Designing an antibody Fv against janus-B

The target was sex-regulated protein janus-B (janB) from Drosophila pseudoobscura pseudoobscura.

Target sequence: MKILNCFSLIGQCAKPILRTYTSPAADLLKLPRVDIKEGKLRYLLLSVYIHGETKHARTVVRGWNTDSHDDIYYKNVRAMEKLGLCTKCLGGGKMDNDESARKIKIHGSCKTFGAANHHKTKEILLSSSKYKNFNITVKK

Starting Fv, with VH and VL each numbered sequentially: VH: EVQLVESGGGLVKPGGSLRLSCAASGFTFSDYSMSWVRQTPEKRLEWVAYISSGGSYTYFPDSVQGRFTISRDNAKNSLYLQMNSLRAEDTAVYYCAREDWGDYEYFDYWGQGTTVTVSS VL: DIVMTQTPLSLSVTPGQPASISCKSSQSLLDSDGKTYLNWYLQKPGQSPQLLIYEVSNRFSGVPDRFSGSGSGTDFTLKISRVEAEDVGVYYCMQGTHFPYTFGGGTKVEIK

Here is the predicted structure of the unmutated complex.
């Protein structure tokens, strides 16, 4: 649903009011590449894109301390839909994120979406300022 | 050979405090998460504390939350359990246990245990 | 918390005969990673617990093949094909799928 600020009619003609929400393209660029909690996590590797424009997809890592990978997926799908963005899951796994030791271990799979490419996940983590100096290992 | 040796058990009055230690050897201690598991006089087993390999996060069941603290010193290959506000139901044999490396959720090696008795 | 219910509470077995122990959980132990973290431990008299079976059916290193585990969802079974004198003790199931980790109440196995 678009929000149009057209109710400000005092002293003005009814003309287009600048929209108060950001465009899907701007929201895609602002989207954090990495959003993971500390601890024993389930994680998903997600491709996020403007509907119909998969060539400009942004691959993101989302890791939560929940009981199910499906919870992570549906929460992210709902959040992306609010921004006008589509989501495709590229797989999942588990992650042990021990931030004080600067260690992350990536392993496992997701029953619903299969195993993510954990080496791609490691690459994305190392590209972030918070995790670039972590010892990140992938277990086969 | 993996070895875990608990110490620090004893007799303590209700409301008192006690600190347990676990000395680890035969493996790279800093690569493993650790837990404390207790066995009541009725022989029931209860997990009571978890700590990550680097010590950055911990978990506790509701029965001990706010009263027990788990810590580790990876330089000394040592695990600790600080028990405060002790109650009669905390009477048990306390084991330190190593959690398996990776995505297995089980305790592969246990110490011999140290006995804690909470009695007036 | 996941309640783990073991039956029977005790079992008296003639040497060489089979034994079977049931463990039921109050919720499914199937993780969203597709694995089931149901484990079995044996505590021999005067000893600490030792791991027998992990992830339902995998024998831990050094565990004889007369021990086998099976089950899925909420229902699990440990079987001993031929009970030996060294198998006496208390058997516990344990779930690692959900925090807090929880154990069954134990099953005492004795020789007649």

Nothing was tested at the bench, so every structure and every effect on binding is a model's prediction.

The first design changed S to V at position 56, G to H at 102 and D to Y at 103 in VH, plus Y to W at 37 and H to K at 98 in VL. It was predicted to be neutral. Neither it nor the starting Fv could be placed reliably on the target, and the start remained the current lead.

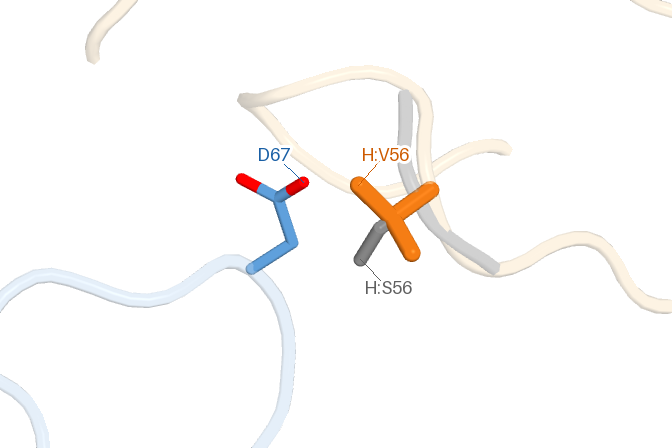
VH S to V at position 56 near target D67, with the old binder overlaid on the new pose, the old side chain gray, the new one orange and target residues blue. Each close-up shows one of several predicted models, with close polar atoms joined by dashes; a bond that most other predictions lack is treated as absent in the text.

Next came Y to Q at position 50, S to N at 52 and G to E at 102 in VH, with D to Y at 31 and D to N at 33 in VL. These were predicted neither to improve nor to impair binding. The Fv still had no convincing site, and none was kept.

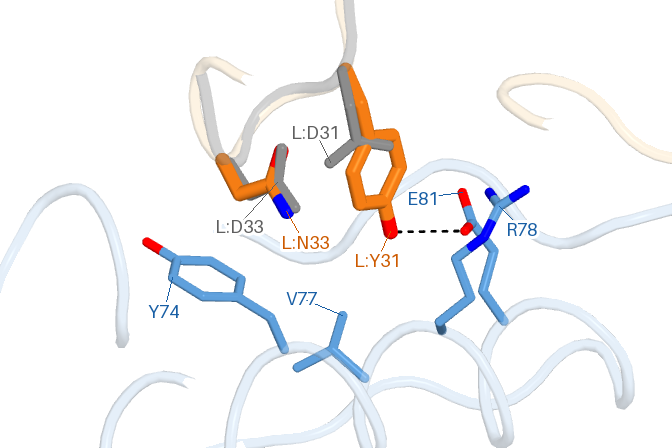
VL D to N at position 33 and D to Y at 31, overlaid near target Y74, V77, R78 and E81.

Another design combined S to Y at position 53, D to E at 100, Y to W at 104 and Y to G at 106 in VH with Y to W at 101 in VL. It was predicted to boost binding greatly and became the current lead. A defined pose now appeared. VH Y53 lay against target D96, D98, K103 and K105 and hydrogen-bonded to the backbone of D96 and K103. Tyrosine suits such exposed strands, offering a ring for the lysine stems and a hydroxyl for the main chain. VH E100 formed a salt bridge with target K139, VL W101 grazed target K40, and VH W104 and G106 made no lasting contact. VH Y53 looked the likeliest contributor, but it was never tested alone.

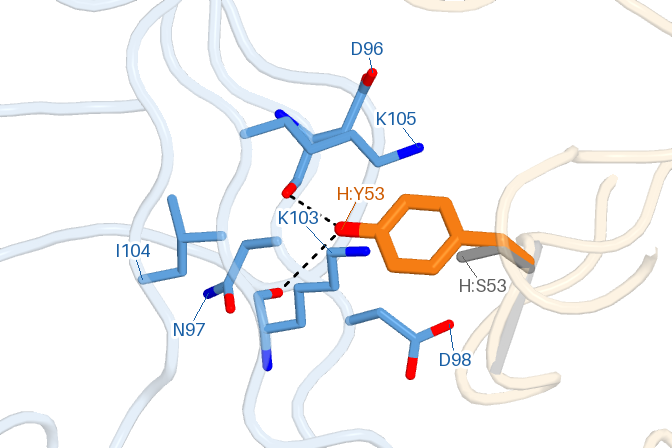
VH S to Y at position 53, with target D96, N97, D98, K103, I104 and K105.

A single VH replacement, S to T at position 33, was predicted to be harmful and was dropped. Neither side chain held on to the target. Elsewhere, hydrogen bonds around VH S56 rearranged and VH E100 lost its bridge to target K139, so the added methyl group may have nudged the neighbouring loops.

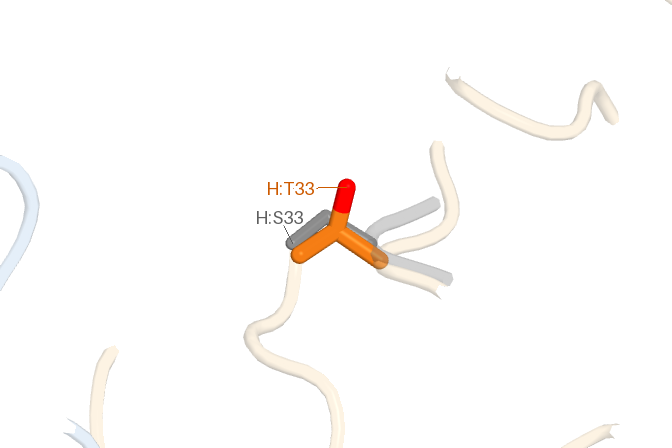
VH S to T at position 33, with no target residue near enough to draw.

Changing E to Y at VH position 99 and N to Y at VL position 39 was predicted to improve binding, and this became the current lead. VH 99 exchanged a salt bridge with target K40 for a faint touch, while VL 39 stayed off the target. Around them, VH Y57 gained a hydrogen bond to target D96, VH Y53 reached target A101 and VH W101 met target K94, although bridges to target K103 and K139 disappeared. Better seating of the aromatic residues perhaps outweighed the lost charge pairs.

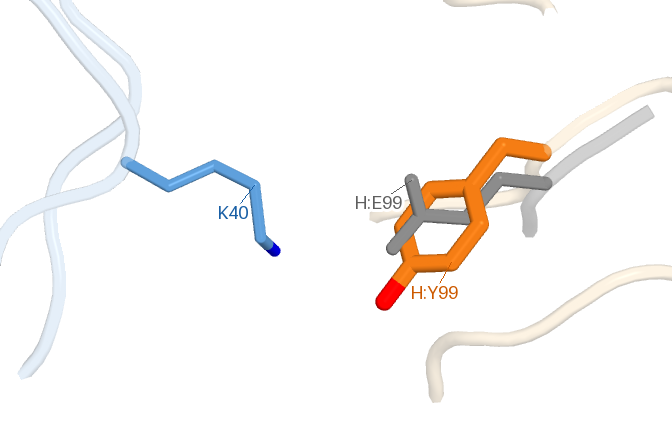
VH E to Y at position 99, beside target K40.

The following design took W to L at position 104 and G to A at 106 in VH, and Y back to N at 39 in VL. It was predicted to be slightly beneficial and was carried forward. None of these positions engaged the target steadily, which suggested an indirect effect. VH D31 regained its bridge to target K103, the VH W101 backbone bonded to target K139, and VL F99 settled against target K40, while some polar contacts to target K94 and H107 were lost.

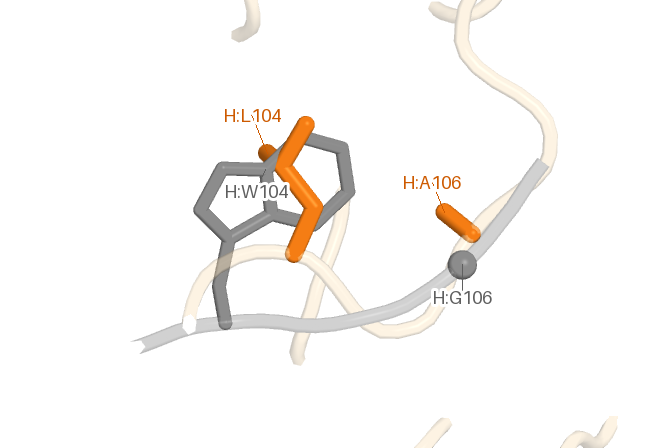
VH W to L at position 104 and G to A at 106, with no target residue in drawing range.

In VH, E to D at position 105 with Y to I at 109 was predicted to be roughly neutral, leaving the current lead in place. The shorter acid gave up a salt bridge with target K40 and only brushed target H107, and position 109 had no stable contact either way. New backbone hydrogen bonds from VH G102 to target H107 and K139 may have compensated.

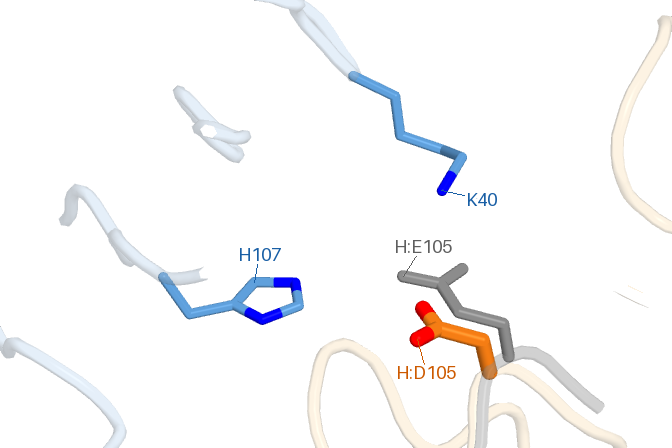
VH E to D at position 105, with target K40 and H107.

For E to Y at VH position 100, the prediction was slightly diminished binding, so the glutamate stayed. It had paired with target K139 in this comparison, whereas the uncharged tyrosine found no regular partner. That bridge came and went between models, consistent with a modest contribution.

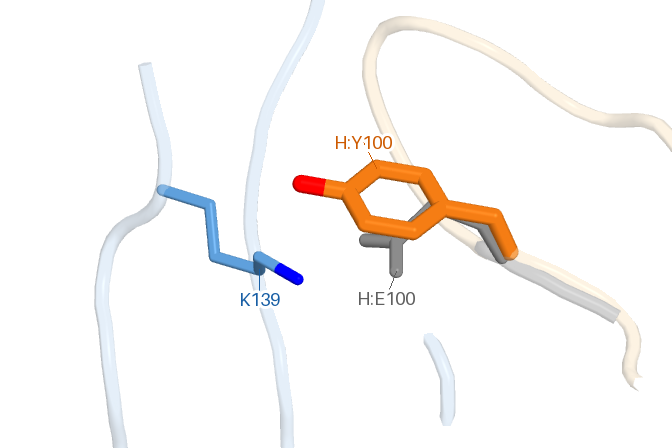
VH E to Y at position 100, near target K139.

Two VH replacements, S to R at position 56 and G to L at 102, were predicted to be severely deleterious and were discarded. The Fv no longer had a reliable pose. VH S56 had fitted against target D98 and S100, hydrogen-bonding to both and to target E38, while VH G102 had only skimmed target H107. Arginine was plausibly too long for that snug polar site, though losing a flexible glycine could also have distorted CDR-H3.

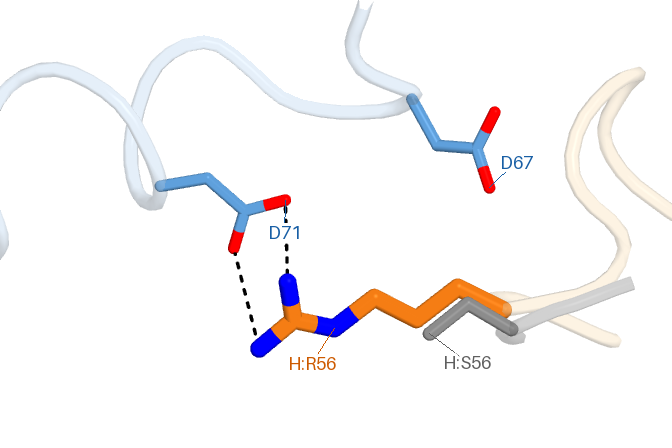
VH S to R at position 56, overlaid near target D67 and D71.

Then came W to N at VH position 101 and Y to D at VL position 37, a pair predicted to impair binding and not retained. The tryptophan had spread across target K94, M95, D96, K105, I106, H107 and K139. Asparagine hydrogen-bonded to target D96 but covered only that residue, and VL 37 lost its light touch on target K94. The shrunken packing surface seemed the likelier cause, since a small amide cannot cover what an indole ring does.

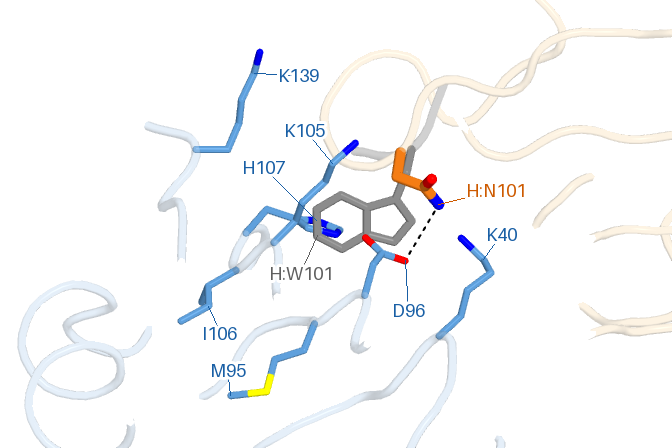
VH W to N at position 101, with target K40, M95, D96, K105, I106, H107 and K139.

A design with L back to W at VH position 104 and M to W at VL position 94 was predicted to be harmful, and the current lead stood. Neither position contacted the target consistently, before or after. The extra bulk may have displaced other residues, because VH S56 lost its backbone hydrogen bond to target D98, VL F99 left target K40, and VL K35 approached the similarly charged target K140.

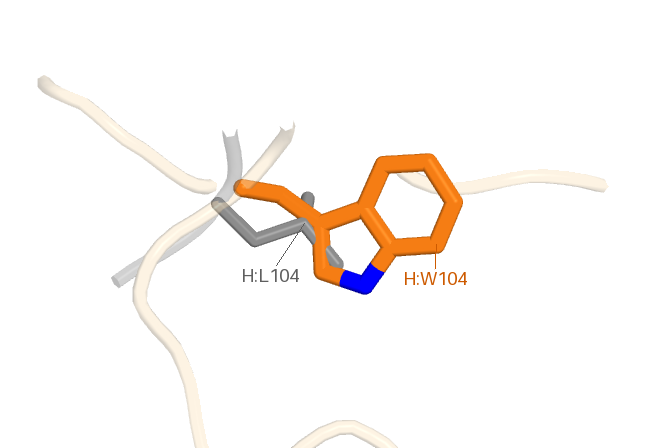
VH L to W at position 104, with no target residue close enough to show.

Pairing D to E at VH position 103 with F to Y at VL position 99 was predicted to be slightly helpful, and both were kept. The longer acid still only grazed target K140, and now target H107 too. VL 99 stopped resting on target K40, while VH Y99 gained a hydrogen bond to that lysine. This exchange might explain the small gain, though the VH W101 backbone also lost its bond to target K139.

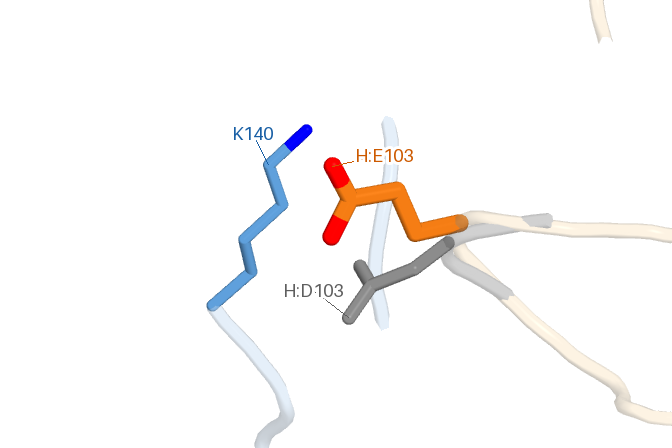
VH D to E at position 103, beside target K140.

On its own, G to D at VL position 96 was predicted to diminish binding and was set aside. Neither residue had a persistent target contact, yet hydrogen bonds vanished between VH D31 and target K105, VH Y53 and target D96, and VH Y99 and target K40. Adding a charged side chain where there had been none probably shifted how the Fv sat.

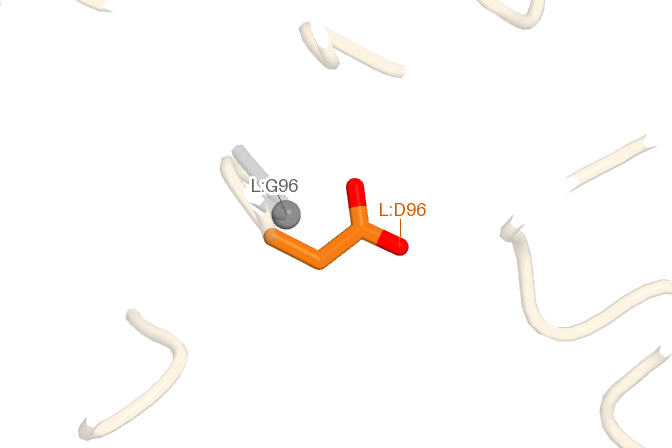
VL G to D at position 96, with no target residue near enough to appear.

The VH replacements S to M at position 33, S to K at 52 and W to Y at 101 were together predicted to be very harmful, and none was kept. No trustworthy pose remained. VH S33 had lightly touched target D96, VH S52 had hydrogen-bonded to target D98, and VH W101 had supplied broad packing. Crowding at the former serines, the smaller ring, or both could have been responsible.

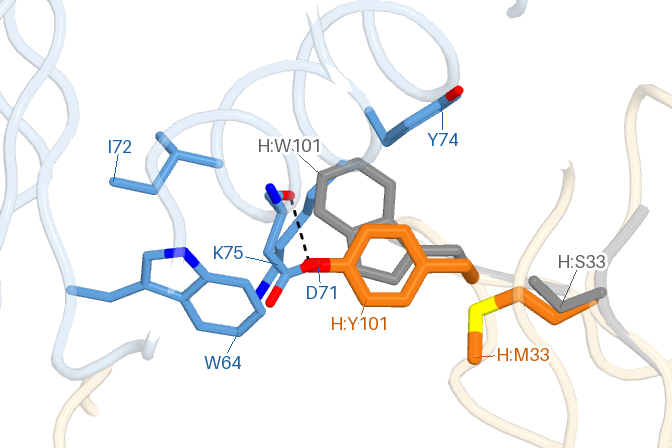
VH W to Y at position 101 and S to M at 33, overlaid near target W64, D71, I72, Y74 and K75.

In VL, K to R at position 35 with T to E at 97 was predicted to be beneficial and became the current lead. Arginine, like lysine, merely brushed target H107. At position 97, however, a marginal contact with target R42 became a salt bridge. Glutamate had the reach and charge that threonine lacked, making it the more plausible source of the gain.

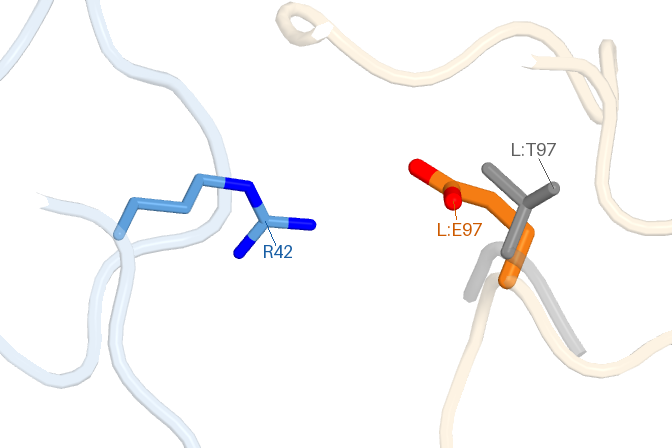
VL T to E at position 97, beside target R42.

Changing G to H at VH position 54 and D to N at VL position 33 was predicted to impair binding sharply, and the design was rejected. The glycine backbone had bonded to target D98, and the aspartate had bridged to target K94 while its backbone bonded to target S109. The Fv now adopted a different pose, with VH H54 on target D67 and VL N33 on target D35. Either bulk in the CDR-H2 turn or the missing charge might have unseated it.

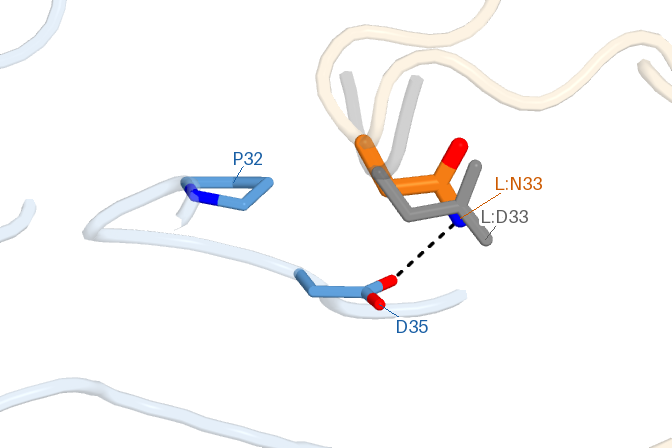
VL D to N at position 33, overlaid near target P32 and D35.

A VL design made S to T at position 32, R back to K at 35 and E back to T at 97. It was predicted to be deleterious and was not adopted. VL T32 preserved the serine's contacts with target S68, H69 and K111 and added a hydrogen bond to target R42, while VL 35 still skimmed target H107. VL 97 lost its salt bridge to target R42, which supported the value of that pair without isolating it.

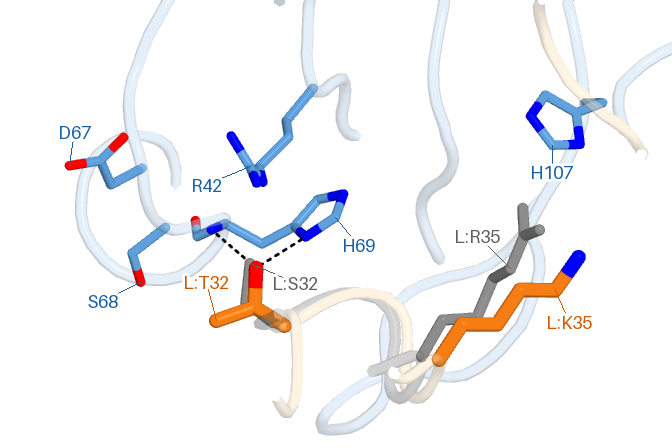
VL S to T at position 32 and R to K at 35, with target R42, D67, S68, H69 and H107.

The best design overall was therefore the one that introduced VL R35 and E97. It also carried VH Y53, Y99, E100, E103, L104 and A106, and VL Y99 and W101. Its interface was modelled with confidence, and it was predicted to bind far better than the start.

Final sequence: VH: EVQLVESGGGLVKPGGSLRLSCAASGFTFSDYSMSWVRQTPEKRLEWVAYISYGGSYTYFPDSVQGRFTISRDNAKNSLYLQMNSLRAEDTAVYYCARYEWGELEAFDYWGQGTTVTVSS VL: DIVMTQTPLSLSVTPGQPASISCKSSQSLLDSDGRTYLNWYLQKPGQSPQLLIYEVSNRFSGVPDRFSGSGSGTDFTLKISRVEAEDVGVYYCMQGEHYPWTFGGGTKVEIK

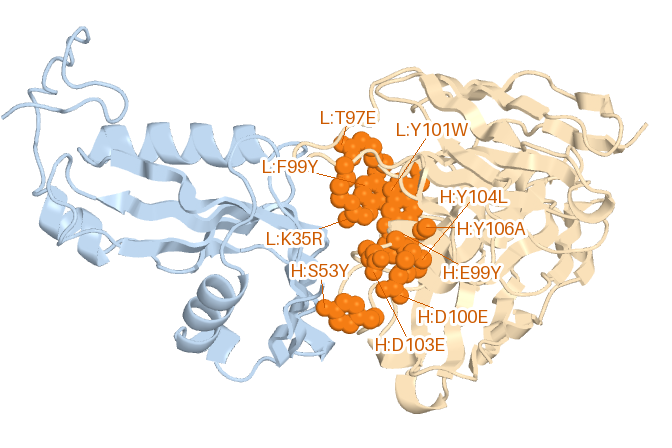
The whole final complex, with the target pale blue, the binder pale orange and side chains that differ from the start as orange spheres.

For this target, the predictions favored aromatic residues laid across the exposed strands. That meant tryptophan at VH 101 over target K94 to D96 and K105 to H107, tyrosine at VH 53 by target D96 and K103, and tyrosines at VH 50, 57, 59 and 99 around target K40. They also favored acids facing the basic residues, with VH D31 at target K103, VL D31 and D33 at target K94, and VL D31 and E97 at target R42. Individual salt bridges to target K40 and K139 appeared more negotiable.

Small residues supplied the close hydrogen bonds, with VH S52, G54, G55 and S56 around target D98, and VL S32 at target H69 and K111. The predictions disfavored designs that put large or positive side chains into that VH turn, shrank VH W101, or removed the charge at VL 33 or 97, although each of those changes came with others. Even with little direct contact, serine was favored over threonine at VH 33, and glycine over aspartate at VL 96.